Q: The target is a SiaC family regulatory phosphoprotein domain-containing protein from Bacteroidota.

Target sequence: MSPTKNTPEILLNPEGIIRIRGRSIHENVIVFFAPVEDWITQYIINPASVTCVDMNLEYCNSASAKVLIHVLQKITYVSLKNKKFIFNWYYEDGDDDILERGEYFAAILDVPFNFIKIS

Starting minibinder sequence: SPPSEDDLELELEVQRLVRELKRAVDRGASEDELRRRIEAIEEAAEDNREIAREAFIQIIVLLSDSEPRSLLDELVEYFEETYGFPPPYPALNQ

Predicted starting complex, target first:
């Protein structure tokens, strides 16, 4: 899915590569993420050995945060098939708001994130 | 909708039961034991439709490789009847 001003770019690869990049401020965020959730629901039945999720968000409102938490929670279901997941959370140096958002997601999901500082 | 304290407690109990089911599947438990554990999950989750739906998705994921085929087919049929759309389950009959 290509980005817009208010929606992120999303890559969904069955080989275990999932990328979410950009801004998520769309007022209709549930509709935007519905096909992503559908894809993940099918993917987790026969997932790759390692699912690597890269999250590089410039901005994420609270409605988008709730949907993203649910998306990430579904990805953790690969462990029910004895497969692995890796969550990478990218943040710009000095962007405490984005870093704190990632820490919040990791705490809610009770899973480790790799926090990766960029420039 | 905002999570209540009862919903959080329910979710934690259901997740514990799902983990126990996973352990039973991993050790090759009998179909009778798997059915009893699935029934316990259904009963625990019956008061919250969304928690129940997510639990059944997890159960179907757990069983998709183990292939007591009649049990899996039964759960897929139950899911579709209960939630109005097919579960996240590749067509074993494709």
């Amino acid at each position: 899915m290509s980005p817009t001003k208010n929606t992120p770019e999303i890559l969904l690869n069955p080989e275990g590569i999932i990328r979410i990049r950009g801004r998520s401020i769309h007022e209709n965020v549930i509709v935007f993420f519905a096909p992503v959730e559908d894809w993940i629901t099918q993917y987790i039945i026969n997932p790759a050995s390692v699912t690597c999720v890269d999250m590089n968000l410039e901005y994420c409102n609270s409605a988008s945060a709730k949907v993203l938490i649910h998306v990430l929670q579904k990805i953790t279901y690969v462990s029910l098939k004895n497969k692995k997941f890796i969550f990478n959370w990218y943040y710009e140096d000095g962007d405490d708001d984005i870093l704190e958002r990632g820490e919040y997601f990791a705490a809610i999901l009770d899973v480790p994130f790799n926090f990766i500082k960029i420039s | 909708s905002p999570p209540s304290e009862d919903d959080l407690e329910l979710e934690l109990e259901v997740q514990r039961l799902v983990r126990e089911l996973k352990r039973a599947v991993d050790r090759g438990a009998s179909e009778d034991e798997l059915r009893r554990r699935i029934e316990a999950i259904e009963e625990a989750a019956e008061d919250n439709r969304e928690i129940a739906r997510e639990a059944f998705i997890q159960i179907i994921v757990l069983l998709s490789d183990s292939e007591p085929r009649s049990l899996l087919d039964e759960l897929v049929e139950y899911f579709e009847e209960t939630y109005g759309f097919p579960p996240p389950y590749p067509a074993l009959n494709q």

A: The structures and outcomes discussed here are a model's predictions, plausible but not confirmed by experiment.

Q: The first step mutates the binder's glutamate 11 to glutamine, in helix 1. What happens?

A: The mutation is predicted to be beneficial and becomes part of the parent sequence. Both side chains only graze the target's Gln73, so the contacts don't explain the gain. Glutamine keeps glutamate's shape without its negative charge, which may suit this spot better.

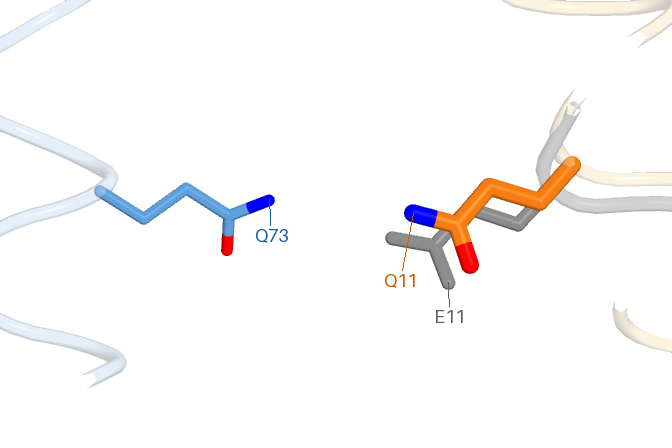
Glutamate 11 to glutamine beside the target's Gln73, with the old side chain in gray, the new one in orange and the target residue in blue. These views use one predicted model apiece and draw its polar contacts as dashes; the text goes by what most predictions agree on, which may be fewer bonds.

Q: What about glutamine 58 to methionine, in helix 3?

A: Predicted affinity falls, so Gln58 stays. Methionine rests against the target's Tyr77 and Leu80 just as glutamine does, but the binder shifts. Its Pro2 reaches the target's Ile30 and its Gln11 hydrogen bonds to the target's His70 and Gln73, while its Val61 pulls away from the target's Ile44 and Leu80. The new contacts apparently don't repay that lost hydrophobic packing.

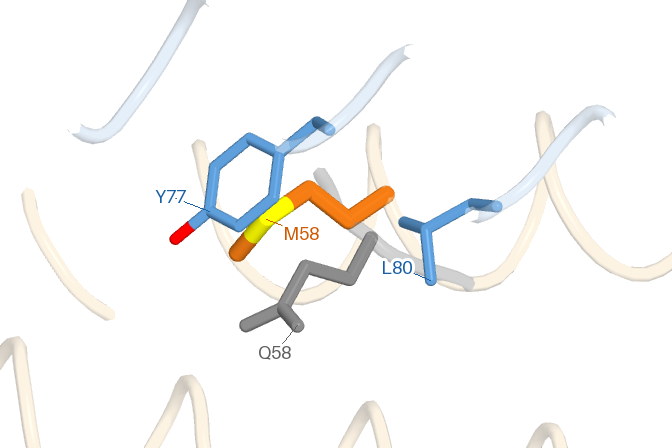
Glutamine 58 to methionine, with the target's Tyr77 and Leu80.

Q: And proline 88 to phenylalanine, in helix 5?

A: Predicted affinity rises sharply, and Phe88 is carried forward. Like the proline, it lies against the target's Thr41 and Ile45, but its larger aromatic ring probably covers them more fully. The binder's neighboring Pro87 also settles onto the target's Asp38 and Thr41, and its backbone forms a hydrogen bond with the target's Gln42.

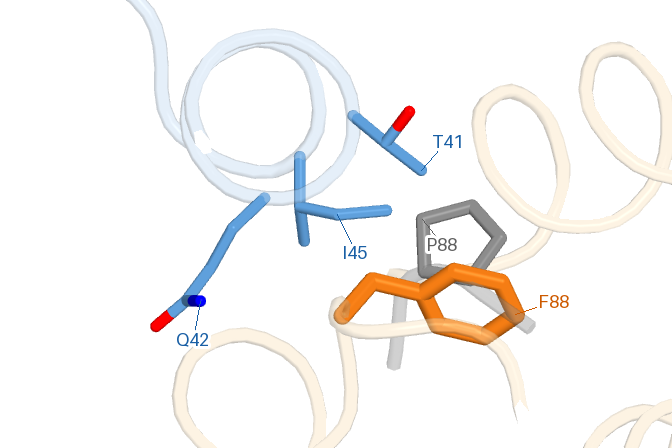
Proline 88 to phenylalanine, with the target's Thr41, Gln42 and Ile45.

Q: How does glutamine 58 to isoleucine fare?

A: It is predicted to be strongly deleterious and is discarded. Isoleucine keeps the contact with the target's Tyr77 but loses Leu80. The binder moves, gaining contacts near its N-terminus with the target's Ile30, His70 and Gln73, while its Glu54 and Ile57 both let go of the target's Tyr77. Methionine and isoleucine each displace the binder, which suggests that glutamine's particular fit matters more here than added hydrophobicity.

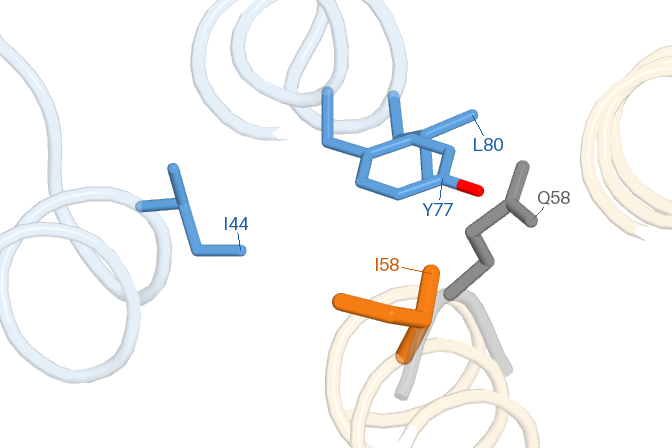
Glutamine 58 to isoleucine, with the target's Ile44, Tyr77 and Leu80.

Q: What does alanine 91 to glycine do, in helix 5?

A: By the model, it makes the design less likely to bind, so Ala91 remains. Alanine nestles against the target's Gln42 and Ile45, and its backbone hydrogen bonds to the target's Asn46. Glycine holds none of these. The binder's Pro87 and Pro90 also lose packing, although its Ile57 picks up the target's Thr41. Removing the methyl group and loosening the backbone probably unsettles this end of the interface.

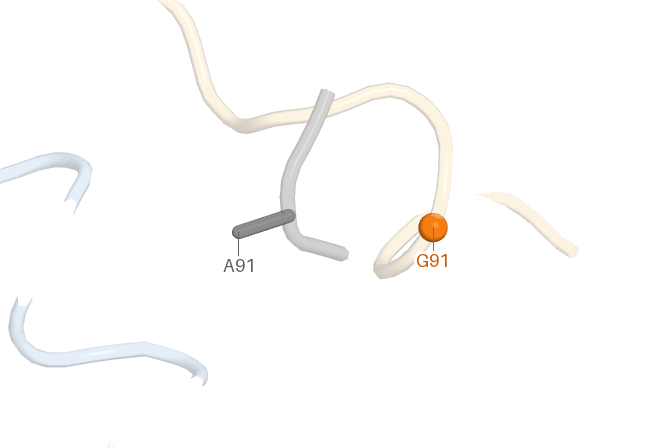
Alanine 91 to glycine, with the old binder laid onto the new pose and no target residue near enough to draw.

Q: The next step combines lysine 22 to arginine in helix 1, glutamate 54 to aspartate in helix 3, proline 87 to lysine in a loop, and phenylalanine 88 to tyrosine. What is the result?

A: Predicted affinity falls steeply, and the parent sequence is unchanged. Arg22 still touches the target's Leu80 but lacks lysine's hydrogen bond to Asn82. The shorter Asp54 keeps the hydrogen bond to the target's Tyr77 but gives up the salt bridge with Lys74. Lys87 merely brushes the target's Asp38, and Tyr88 moves from the target's Thr41 and Ile45 to Gln42. The binder shifts and makes some new contacts through helix 3, and the damage can't be assigned to any single mutation.

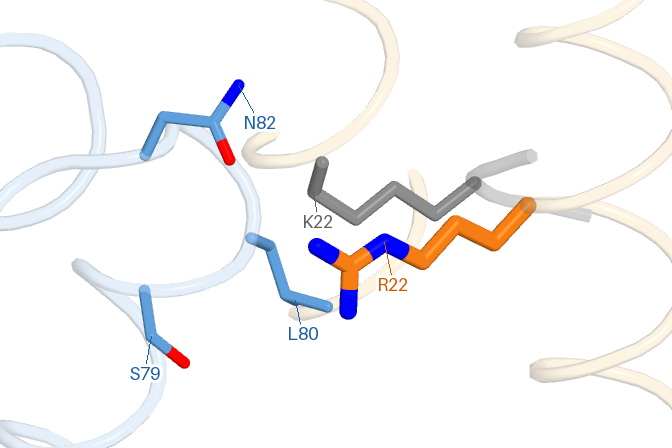
Lysine 22 to arginine, with the target's Ser79, Leu80 and Asn82.

Q: What about glutamate 54 to arginine by itself?

A: That is predicted to be very harmful, and it is not kept. The model can no longer place the binder reliably. Glu54 pairs with the target's Lys74 and hydrogen bonds to its Tyr77. Arginine would bring a positive charge toward that lysine, which already has the binder's Arg53 nearby, so an attraction probably turns into repulsion.

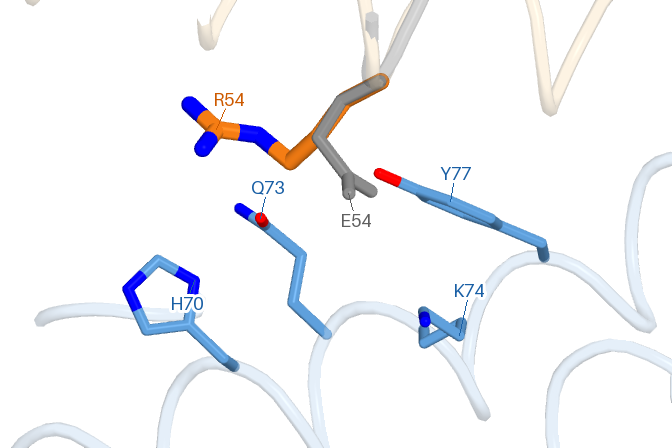
Glutamate 54 to arginine, with the target's His70, Gln73, Lys74 and Tyr77.

Q: How about lysine 22 to alanine, glutamine 58 to lysine, proline 87 to serine and phenylalanine 88 to alanine together?

A: This variant is far less likely to bind, by the model, and is set aside. No dependable arrangement of the complex emerges, so there are no new contacts to read. In the parent sequence, Lys22 and Gln58 meet the target around Leu80, while Pro87 and Phe88 meet it around Thr41. Disturbing both patches at once may be too much, though each mutation's share is unknown.

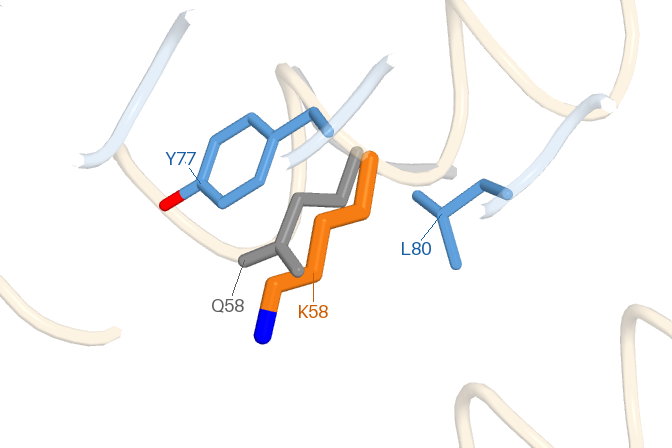
Glutamine 58 to lysine, with the target's Tyr77 and Leu80.

Q: Next come valine 18 to isoleucine and lysine 22 to arginine in helix 1, aspartate 65 to glutamate in a loop, and proline 90 to glutamate in helix 5. How do they do?

A: The set is predicted to be deleterious and is dropped. Arg22 keeps the target's Leu80 and Asn82 this time, adding a hydrogen bond to the backbone of Ser79, and Glu65 preserves the salt bridge with the target's Lys81. However, Ile18 loses valine's faint touch on the target's Leu80, and Glu90 leaves the target's Gln42. The binder's Val61 and Pro87 lose packing too. Those losses may outweigh the polar gain, but no mutation is isolated.

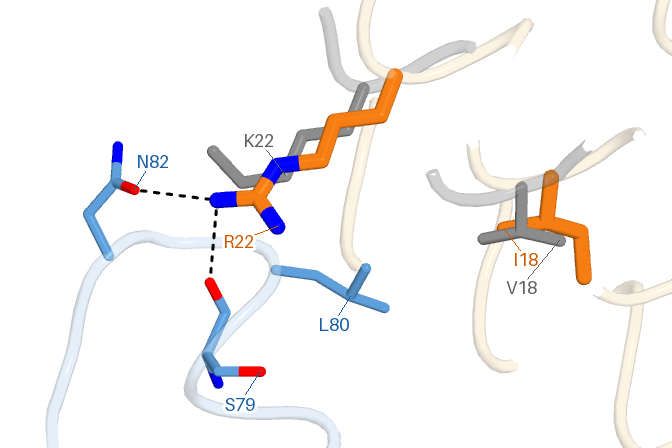
Lysine 22 to arginine and valine 18 to isoleucine, with the target's Ser79, Leu80 and Asn82.

Q: What of proline 2 to leucine and proline 3 to phenylalanine in the N-terminal loop, with leucine 12 to arginine and glutamine 15 to phenylalanine in helix 1?

A: Together they are predicted to be helpful, and all four enter the parent sequence. None of the old residues has a lasting contact with the target. Now Leu2 sits against the target's Ser62, Ala65 and Tyr104, and Phe3 against its Lys66, Ile69 and Ile108. Arg12 hydrogen bonds to the target's backbone at Ala107 and Ile108, and Phe15 covers the target's Gln73.

The binder's Leu8 also gains packing with the target's Ile108, and its Gln11 a hydrogen bond to the target's Gln73. The benefit plausibly comes from extending the interface over a largely hydrophobic patch, with the credit belonging to the group.

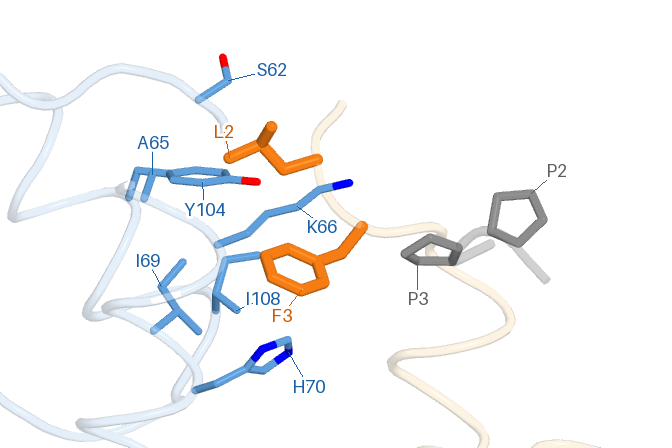
Proline 2 to leucine and proline 3 to phenylalanine, with the old binder laid onto the new pose beside the target's Ser62, Ala65, Lys66, Ile69, Tyr104 and Ile108.

Q: And glutamate 80 to arginine, in the binder's helix 4?

A: It is predicted to be neutral, and the parent sequence keeps glutamate. Neither side chain engages the target consistently, which is probably why even a charge reversal makes little difference.

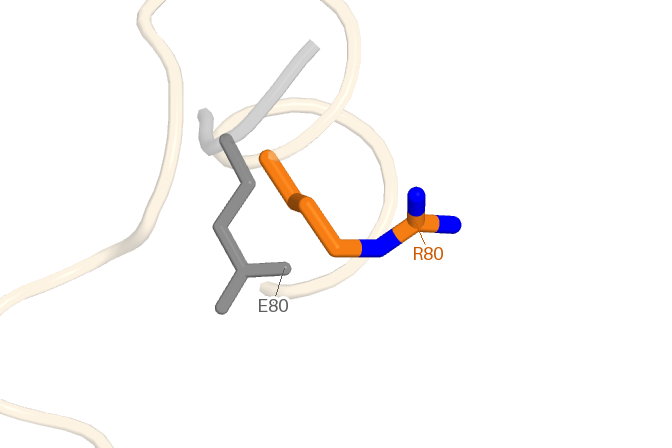
Glutamate 80 to arginine, with no target residue near enough to draw.

Q: What happens with leucine 2 to isoleucine, lysine 22 to histidine, glutamate 54 to phenylalanine and alanine 91 to glutamine?

A: Predicted affinity falls a long way, and none is retained. The binder's position becomes uncertain. The original residues reach across the target, from Tyr104 through Lys74 and Leu80 to Ile45. Phenylalanine cannot reproduce glutamate's salt bridge, making position 54 a reasonable suspect, but any of the others could contribute.

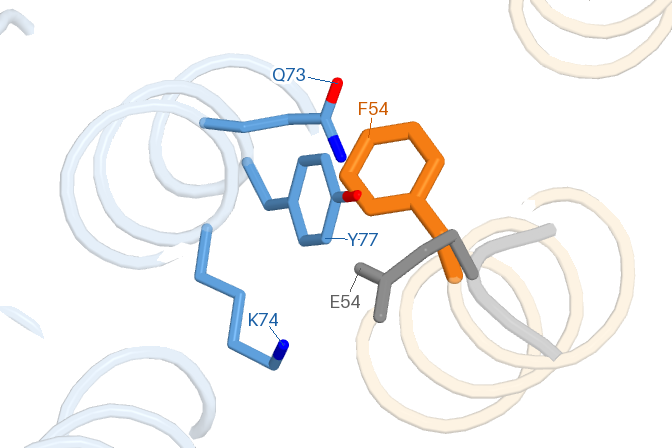
Glutamate 54 to phenylalanine, with the variant laid onto the earlier design's pose beside the target's Gln73, Lys74 and Tyr77.

Q: How does valine 61 to alanine, in helix 3, turn out?

A: The model makes this design much less likely to bind, so Val61 stays. Valine fits among the target's Ile44, Ile45, Leu80 and Lys81, bridging two helices. With alanine, no trustworthy placement is found. The smaller side chain would presumably leave a gap in this hydrophobic cluster.

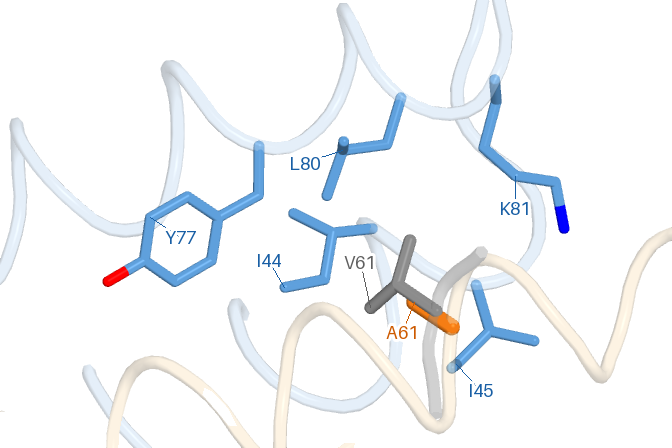
Valine 61 to alanine, with the variant laid onto the earlier design's pose beside the target's Ile44, Ile45, Tyr77, Leu80 and Lys81.

Q: What about alanine 91 to proline?

A: It is predicted to be harmful and is left out. Proline loses alanine's contacts with the target's Gln42, Ile45 and Asn46. Elsewhere, the binder's Arg12 loses its hydrogen bond to the target's Ile108, while the backbone of its Val61 gains one to the target's Lys81. Glycine and proline both tend to disrupt helices, so this position seems to prefer a small side chain on a regular helical backbone.

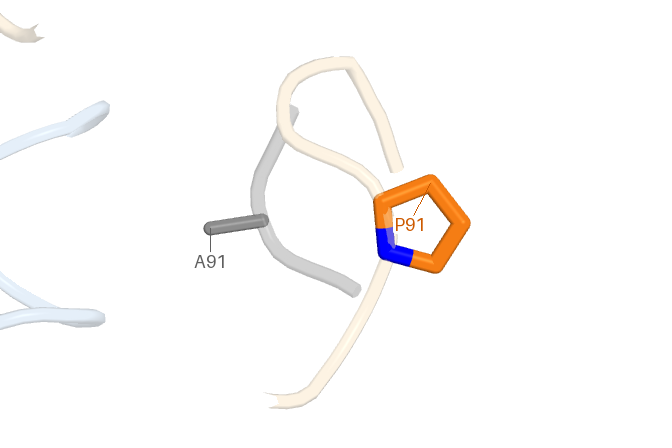
Alanine 91 to proline, with the old binder laid onto the new pose and no target residue near enough to draw.

Q: And tyrosine 89 to phenylalanine, in the same helix?

A: The mutation is predicted to be harmless but brings no gain, so Tyr89 remains. Neither ring makes a stable contact with the target, and the hydroxyl group appears dispensable.

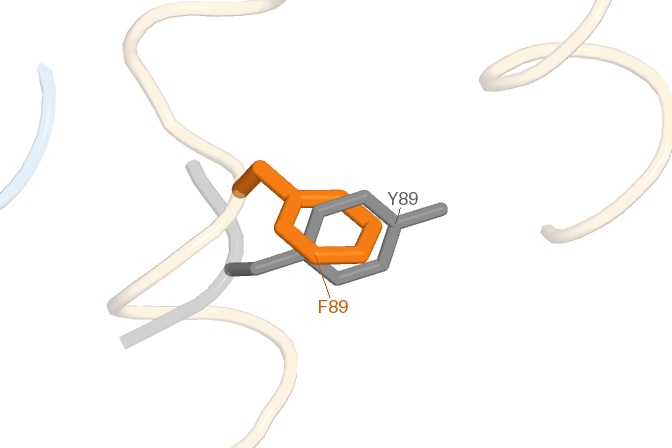
Tyrosine 89 to phenylalanine, with no target residue near enough to draw.

Q: What does glutamate 54 to histidine do?

A: It is predicted to be severely deleterious, and Glu54 is retained. Again the model cannot settle on a complex. Histidine is mostly uncharged, so repulsion alone is unlikely to explain this position's sensitivity. Every replacement tried lacks either the charge or the reach that lets glutamate engage both Lys74 and Tyr77 on the target.

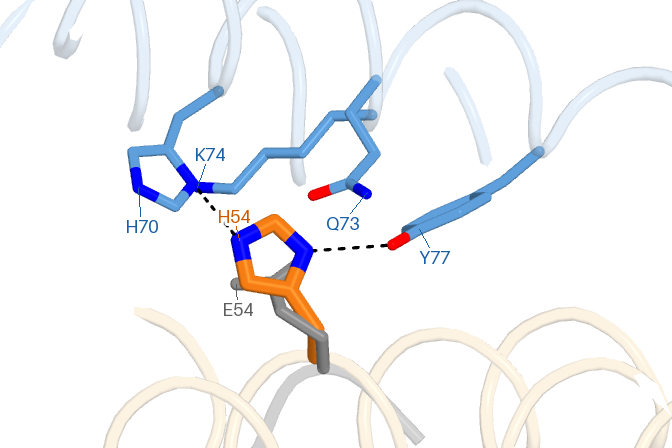
Glutamate 54 to histidine, with the target's His70, Gln73, Lys74 and Tyr77.

Q: Which design comes out best overall?

A: The one carrying glutamate 11 to glutamine, proline 88 to phenylalanine, and the group of proline 2 to leucine, proline 3 to phenylalanine, leucine 12 to arginine and glutamine 15 to phenylalanine. Its interface is modelled with confidence, and its predicted affinity is far above the starting design's.

Final sequence: SLFSEDDLELQREVFRLVRELKRAVDRGASEDELRRRIEAIEEAAEDNREIAREAFIQIIVLLSDSEPRSLLDELVEYFEETYGFPPFYPALNQ

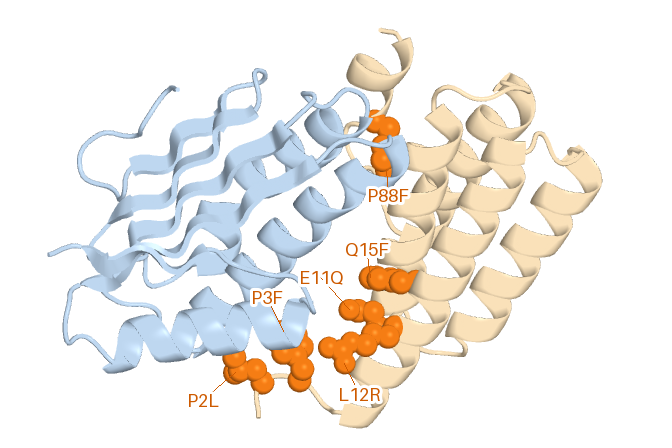
The whole final complex, with the target in pale blue, the binder in pale orange and the side chains that differ from the start as orange spheres.

Q: So what does this target want from a binder?

A: At the center, the predictions favor a hydrophobic side chain larger than alanine at binder position 61, glutamate at 54 for the target's Lys74 and Tyr77, and glutamine at 58. The binder's Lys22 and Asp65 supply polar contacts nearby, though neither is tested alone.

On one flank, they favor phenylalanine at 88 and alanine at 91, against the target helix bearing Thr41 and Ile45. On the other, they favor, as a group, large hydrophobic residues at 2, 3 and 15, with arginine at 12 reaching the target's backbone.

They disfavor breaking the salt bridge at 54, shrinking 61, putting methionine or isoleucine at 58, and placing glycine or proline at 91. The mutations at binder positions 80 and 89, which have no steady hold on the target, are predicted to change little.